# An antibody Fv against Trichinella CGG triplet repeat-binding protein 1

The starting design is an antibody Fv whose loops rest against a largely helical surface of Trichinella CGG triplet repeat-binding protein 1. Every structure and binding effect described here is computed, not measured.

Target: MPKVKSKPSKKLIDLVNEYGSDILSTDNTVLFCKACGKTINHEKKYFVYQHLQTAKHKSATEKMKTEISDRTMHGIH

Starting design: VH: QVQLVQSGAEVKKPGSSVKVSCKVSGGFNPDDIFNWVRQAPGQGLEWMGRIIPVIDRTNYAQKFQGRVTITADESTSTAYMELSSLRSEDTAVYYCARRRILSALEIWGQGTMVTVSS VL: DIQMTQSPSSLSASVGDRVTITCQASQDVDSYLNWYQHKPGKAPNLLISDASTLQTGVPSRFSGSGSGTHFTFTISSLQPEDIATYYCQHNYGGSPITFGQGTKLEIK

Modelled complex:
Amino acid sequence: MPKVKSKPSKKLIDLVNEYGSDILSTDNTVLFCKACGKTINHEKKYFVYQHLQTAKHKSATEKMKTEISDRTMHGIH
Amino acid sequence: QVQLVQSGAEVKKPGSSVKVSCKVSGGFNPDDIFNWVRQAPGQGLEWMGRIIPVIDRTNYAQKFQGRVTITADESTSTAYMELSSLRSEDTAVYYCARRRILSALEIWGQGTMVTVSS
Amino acid sequence: DIQMTQSPSSLSASVGDRVTITCQASQDVDSYLNWYQHKPGKAPNLLISDASTLQTGVPSRFSGSGSGTHFTFTISSLQPEDIATYYCQHNYGGSPITFGQGTKLEIK
């Protein structure tokens, strides 16, 4: 059975740049969620956005926003 | 099969605001990115901004920063664009368009004509 | 921000002609470059994504090539229904989306 060449996969850094490097990071092999403090399975794009929509991820990002707002309100440097 | 249906044409006075809606048939997908693009008479396509609903992130073209607000309501499957402090040069057809992460603008709404005149 | 410059801004050609439009990006956009057809009174229509990927239902006379900063869009044999304005557009992540200024294509 002949192998079908797939379209070249898009780079992890391009994905991180699109979502924002404040919430994701990568070293070209591992995709890491800074908000949740864990790696994300990036074998397929589906796993990435499945992670992003979880209640755990949303809660972690809300906690980050609240901490930043509290610092700004209290003048923390 | 996915359709983007926009709200109807509007006539506005200078200094007012307009809010255009864009309803998505079948609801939002997790990797949806909603974009707003306009075209003034005799001019090209001009990107205004986008929202990534799953992470609630917006980005605006510098030209519109401070005047545009883009929002999304997953419960009604509707994206919105509000443009304030309208001027005659804001007369244009306003499009919503959907893309997926790292993809092109694949699906477009029908457009909403906004006319700003005194 | 990344500026997209199309050439030419307008073009007149005969049915059957080969038509070529170029798009130059001010910075490397990899292959994140798309081509749209826009006819008056209609929404823009995506023809080509990722520099060279023809969209489903788009006639095979349309093609695209290039990467980095230089991109080419070609209609191999112009048809009457191809009268439109054509736009390139990048979606290179981390940068605001921008369109080229457009190329108005007319039939002689």

Binder residues are marked HC (heavy chain) or LC (light chain), and unmarked residues are the target's. Numbering is sequential along each chain.

HC Ile52, HC Val54 and HC Ile55 cover a mostly hydrophobic patch around Tyr19 and Leu52, while CDR-H1 meets Tyr49. HC Arg50 and HC Arg99 form salt bridges with Glu18, and HC Arg57 with Asp22. LC Tyr32 hydrogen-bonds to Asp14. Each variant is compared with the reference, the best design so far.

## The target's Tyr19 and Tyr49 surface and its borders

The first variant puts isoleucine in place of HC Val54, which touches Leu52 and Gln53, and glutamine in place of LC Asn91, which has no steady contact. Against the starting design, this is predicted to make a better binder. HC Ile54 also reaches Tyr19 and Tyr49, and LC Gln91 makes a backbone hydrogen bond with Asn17. Fuller hydrophobic packing, the new bond or both may help. Both substitutions enter the reference.

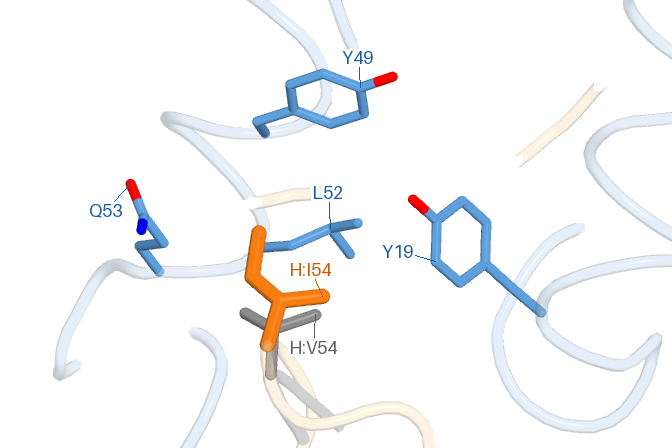
Isoleucine (orange) in place of HC Val54 (gray), with target Tyr19, Tyr49, Leu52 and Gln53 (blue). The close-ups each come from a single predicted structure, whose polar contacts are dashed; some don't hold up in repeat predictions, and the text doesn't count them.

Next come arginine in place of HC Asp31, which hydrogen-bonds to Tyr49, and glutamate in place of HC Ile101, which lies against Glu18 and Tyr19. The variant's predicted affinity decreases. Its pose is uncertain, but a carboxylate beside Glu18 could be repelled, as could an arginine near Lys45.

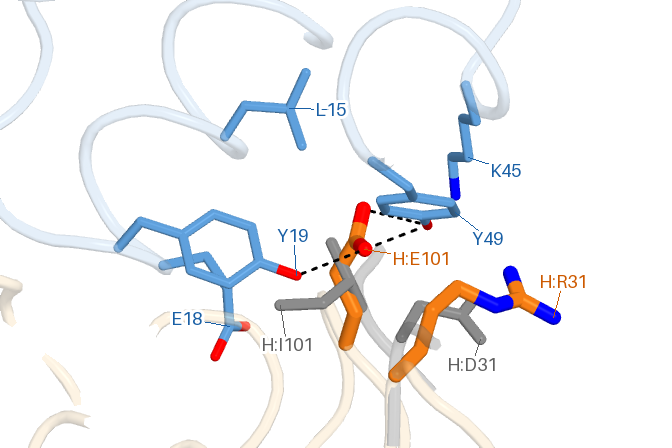
HC Glu101 and HC Arg31 substitutions, with Glu18, Tyr19, Lys45 and Tyr49.

Proline in place of HC Ile52, which touches Tyr19, accompanies tyrosine in place of LC Gly93, whose backbone bonds to Asn17. The pair leaves a much weaker predicted binder, with no reliable pose. Adding proline and removing glycine both restrict the backbone, which may distort these loops.

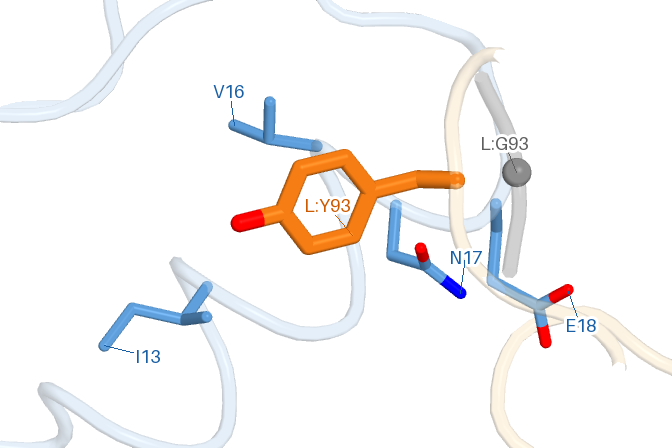
Tyrosine in place of LC Gly93, overlaid on the reference pose with Asn17 and Glu18.

Isoleucine in place of HC Asp31, Tyr49's partner, comes with tyrosine in place of HC Arg100, which grazes Glu18. Our model suggests that this greatly hinders recognition of the target. The new contacts are unresolved, though isoleucine cannot keep the side-chain hydrogen bond.

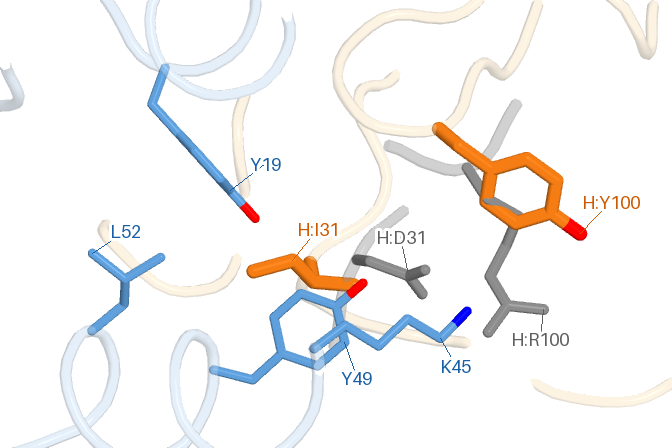
HC Ile31 and HC Tyr100 substitutions, overlaid on the reference pose with Lys45 and Tyr49.

Another variant has histidine in place of HC Ile52, beside Tyr19, and glutamate in place of LC Tyr32, which bonds to Asp14 and touches Asn17. Against the reference, it is predicted to be a far poorer binder. It cannot be placed reliably; plausibly, glutamate repels Asp14 and polar histidine fits Tyr19 less well.

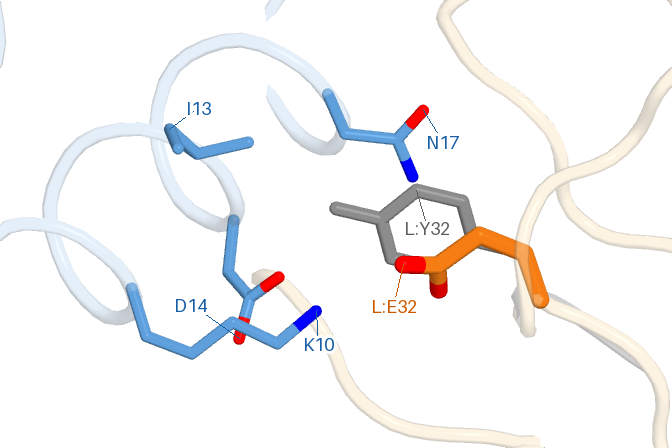
Glutamate in place of LC Tyr32, overlaid on the reference pose with Asp14 and Asn17.

## CDR-H1, CDR-H2 and the target's Asp22 loop

HC Arg57 both pairs with Asp22 and hydrogen-bonds to the Tyr19 backbone. Phenylalanine takes its place, alongside tyrosine in place of HC Arg50, which has no steady contact in this reference. Predicted affinity falls sharply. No dependable pose emerges, but phenylalanine can supply neither polar interaction.

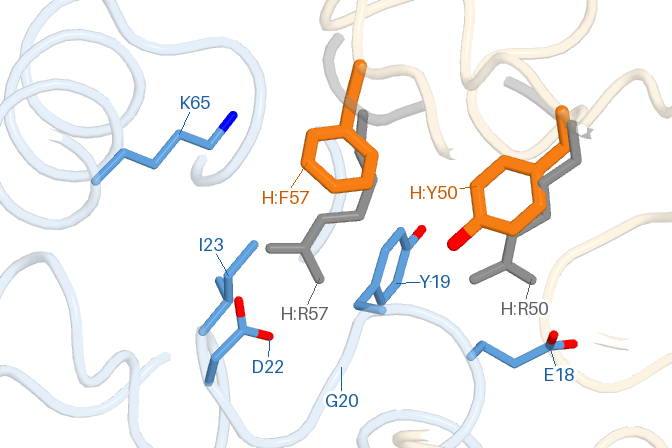
HC Phe57 and HC Tyr50 substitutions, overlaid on the reference pose with Glu18, Tyr19 and Asp22.

Threonine in place of the same HC Arg57 is paired with lysine in place of HC Ile33, which brushes Glu18. This leaves a weaker predicted binder. HC Thr57 loses steady contact, and HC Lys33 gains a salt bridge to Glu18 while HC Arg99 loses its own. The lysine seems merely to exchange one bridge for another, leaving the loss at Asp22 uncompensated.

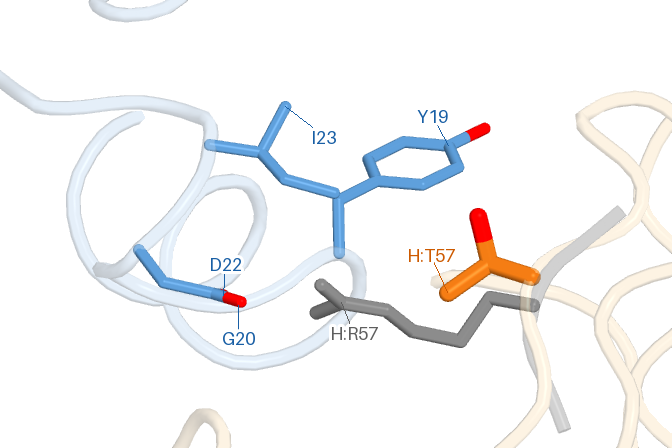
Threonine in place of HC Arg57, with Tyr19 and Asp22.

Proline in place of HC Ile33, near Glu18, joins tyrosine in place of HC Ile54, which nestles among Tyr19, Tyr49, Leu52 and Gln53. Our model suggests greatly hindered recognition, without a clear pose. The ring may be too large for that space, or proline may bend CDR-H1.

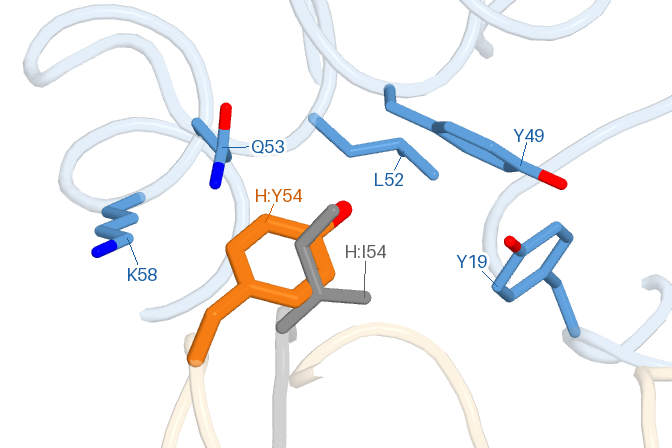
Tyrosine in place of HC Ile54, overlaid on the reference pose with Tyr19, Tyr49 and Leu52.

Tryptophan in place of HC Asp31 and alanine in place of HC Arg57 change the partners of Tyr49 and Asp22. The predicted result is a far poorer binder than the reference. Its geometry is uncertain, but alanine's lack of reach and charge is a likely contributor.

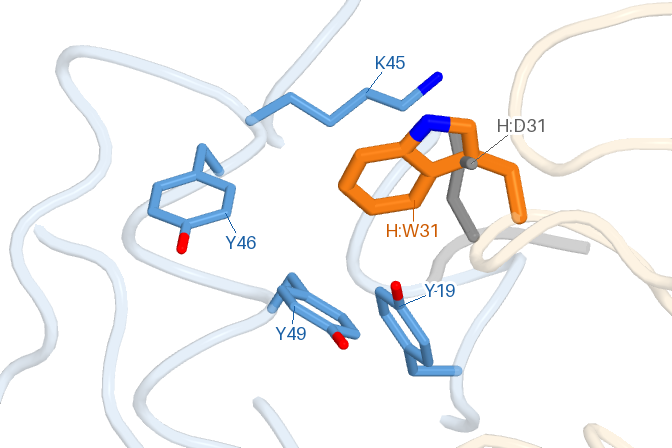
Tryptophan in place of HC Asp31, with Lys45, Tyr46 and Tyr49.

## The target's Asp14 and Tyr49 helices

HC Leu102, in CDR-H3, lies against Lys11, Asp14 and Leu15, and its backbone bonds to Glu18. Phenylalanine takes its place, with asparagine in place of HC Asp31, beside Tyr49. Predicted affinity decreases steeply. Without a trustworthy pose, contacts cannot explain the drop or assign it to either substitution.

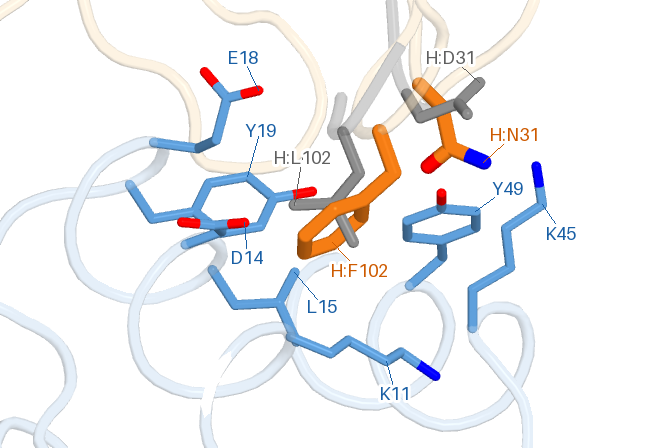
HC Phe102 and HC Asn31 substitutions, overlaid on the reference pose with Asp14, Leu15 and Tyr49.

Tyrosine in place of HC Asp31 and valine in place of HC Arg57 again alter the residues facing Tyr49 and Asp22. They leave a much weaker predicted binder. The pose is unsettled, though losing the arginine's salt bridge probably matters.

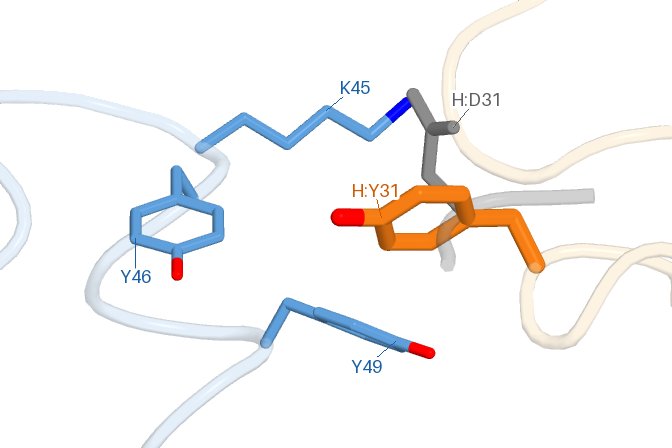
Tyrosine in place of HC Asp31, with Lys45, Tyr46 and Tyr49.

Leucine in place of HC Ile55, which touches Tyr19, Ile23 and Leu52, accompanies isoleucine in place of HC Leu102, against Leu15. Our model suggests that this severely hinders recognition, and it finds no firm placement. Both are swaps between isomers, so side-chain branching appears to matter at one site or both.

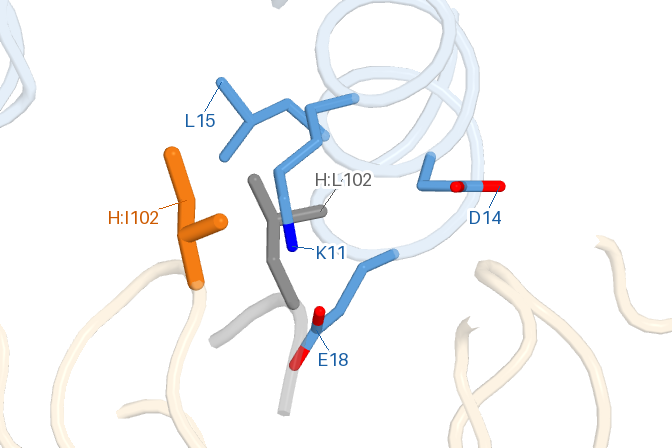
Isoleucine in place of HC Leu102, with Lys11, Asp14, Leu15 and Glu18.

Next are leucine in place of HC Asp31 and phenylalanine in place of LC Tyr32, the hydrogen-bond partners of Tyr49 and Asp14. Against the reference, they are predicted to make a far poorer binder. The contacts are uncertain, but the missing hydroxyl opposite Asp14 may contribute.

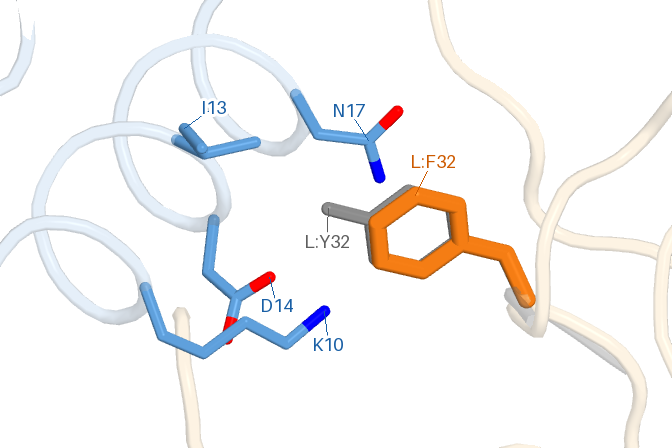
Phenylalanine in place of LC Tyr32, overlaid on the reference pose with Asp14 and Asn17.

## Around CDR-L3 and CDR-H3

Serine in place of HC Ala104 and leucine in place of LC Gly94 alter residues without steady target contacts. The variant's predicted affinity increases. HC Ser104 stays unengaged, while LC Leu94 settles against Gly20 and Asp22. Covering this target loop is the likelier cause, though neither substitution is tested alone. Both enter the reference.

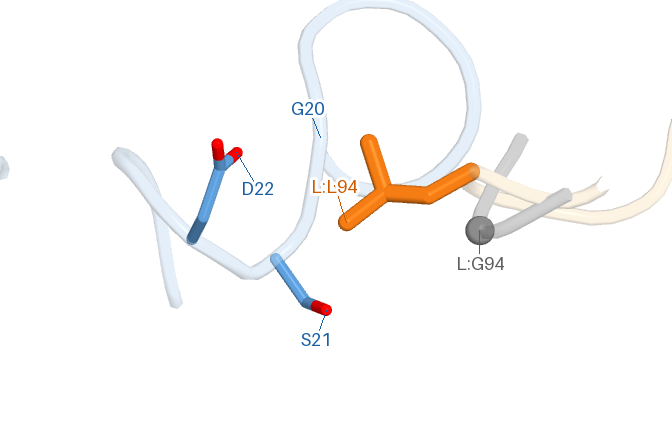
Leucine in place of LC Gly94, with Gly20, Ser21 and Asp22.

Proline in place of HC Ile33 returns, now with histidine in place of LC Tyr92; the old residues only skim Glu18 and Asn17, respectively. This leaves a much weaker predicted binder, with no reliable pose. Such light contacts explain little, so these residues may instead support loop shape.

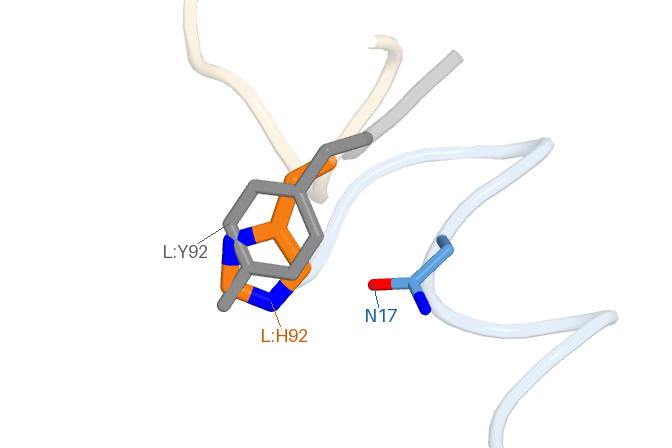
Histidine in place of LC Tyr92, with Asn17.

Tyrosine in place of HC Leu102, which meets Lys11, Asp14, Leu15 and Glu18, comes with asparagine in place of LC Ser95, which has no steady partner. Our model suggests that this enhances recognition. HC Tyr102 spans Lys10, Leu15, Lys45 and Tyr49, while LC Asn95 stays unengaged. The HC Ile101 backbone gains a hydrogen bond to Lys10, and HC Asp31 loses a salt bridge to Lys45.

Bridging the two helices may be the advantage. Phenylalanine here fares badly in a different pairing, so a ring alone cannot be credited. Both substitutions enter the reference.

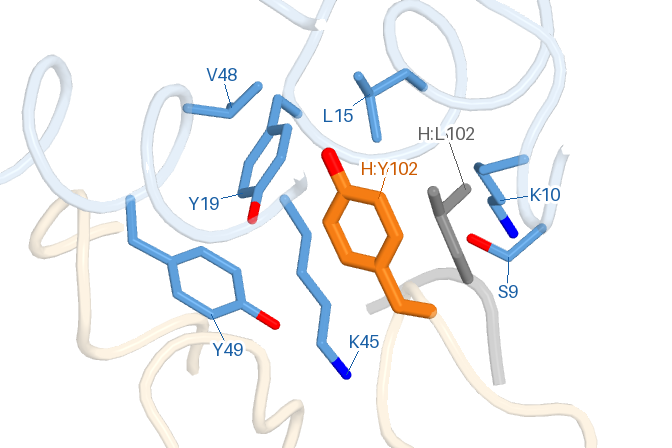
Tyrosine in place of HC Leu102, with Lys10, Leu15, Lys45 and Tyr49.

Histidine in place of HC Asp31, now simply resting against Tyr49, joins glycine in place of HC Arg99, Glu18's salt-bridge partner. The prediction is a far poorer binder than the reference. Its placement is unclear, but glycine removes the charge and may loosen CDR-H3.

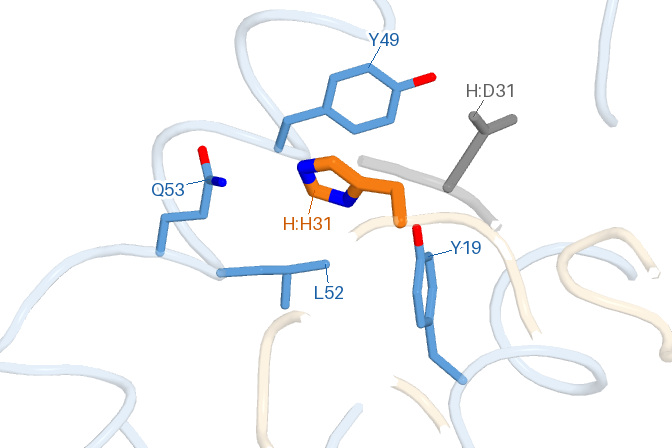
Histidine in place of HC Asp31, overlaid on the reference pose with Tyr19 and Tyr49.

Glutamate in place of HC Asp31, against Tyr49, accompanies asparagine in place of LC Tyr92, which grazes Asn17. Predicted affinity decreases greatly. HC Glu31 gains a salt bridge to Lys45 and a hydrogen bond to Tyr49, and HC Arg100 no longer sits near the like-charged Lys45. However, LC Gln91 and LC Gly93 lose their backbone bonds to Asn17. LC Tyr92 may hold CDR-L3 in position, a role that seems to outweigh those gains.

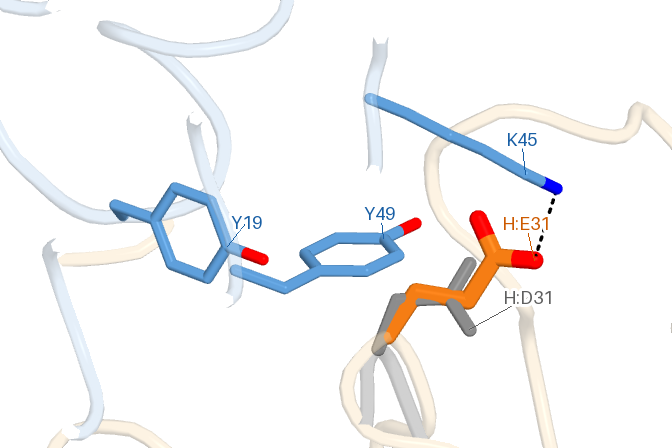
Glutamate in place of HC Asp31, with Tyr19, Lys45 and Tyr49.

## The whole interface

The best design carries HC Ile54, HC Tyr102, HC Ser104, LC Gln91, LC Leu94 and LC Asn95. It is predicted to bind far better than the start, with moderate confidence in its modelled interface.

Final design: VH: QVQLVQSGAEVKKPGSSVKVSCKVSGGFNPDDIFNWVRQAPGQGLEWMGRIIPIIDRTNYAQKFQGRVTITADESTSTAYMELSSLRSEDTAVYYCARRRIYSSLEIWGQGTMVTVSS VL: DIQMTQSPSSLSASVGDRVTITCQASQDVDSYLNWYQHKPGKAPNLLISDASTLQTGVPSRFSGSGSGTHFTFTISSLQPEDIATYYCQHQYGLNPITFGQGTKLEIK

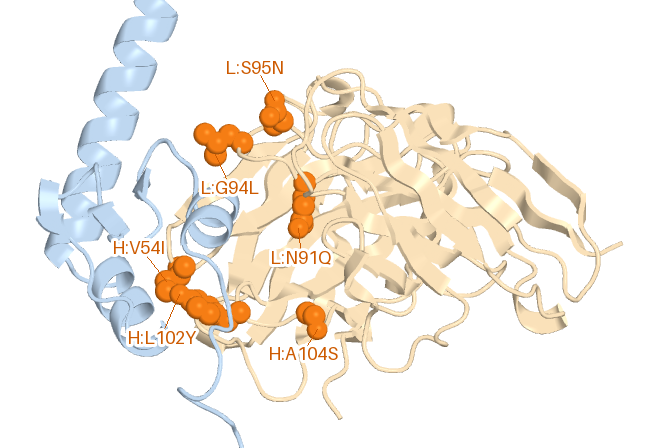
The final complex, with the target pale blue, the binder pale orange and substituted side chains as orange spheres.

The predictions favor aliphatic side chains over the Tyr19 and Leu52 patch, as supplied by HC Ile52, HC Ile54, HC Ile55 and HC Ile101. The target's acids are best met by charged or polar donors: HC Arg57 for Asp22, HC Arg99 for Glu18 and LC Tyr32 for Asp14. Also favored are HC Tyr102 between the helices, LC Leu94 against the Gly20 loop, and a CDR-L3 backbone bonded to Asn17.

They disfavor prolines at HC positions 33 and 52, acids facing Asp14 or Glu18, and removal of the bridging arginines. Every variant replacing HC Asp31 or LC Tyr92 also fares worse, despite their modest contacts. Because all substitutions come in pairs, each single-position preference remains an inference.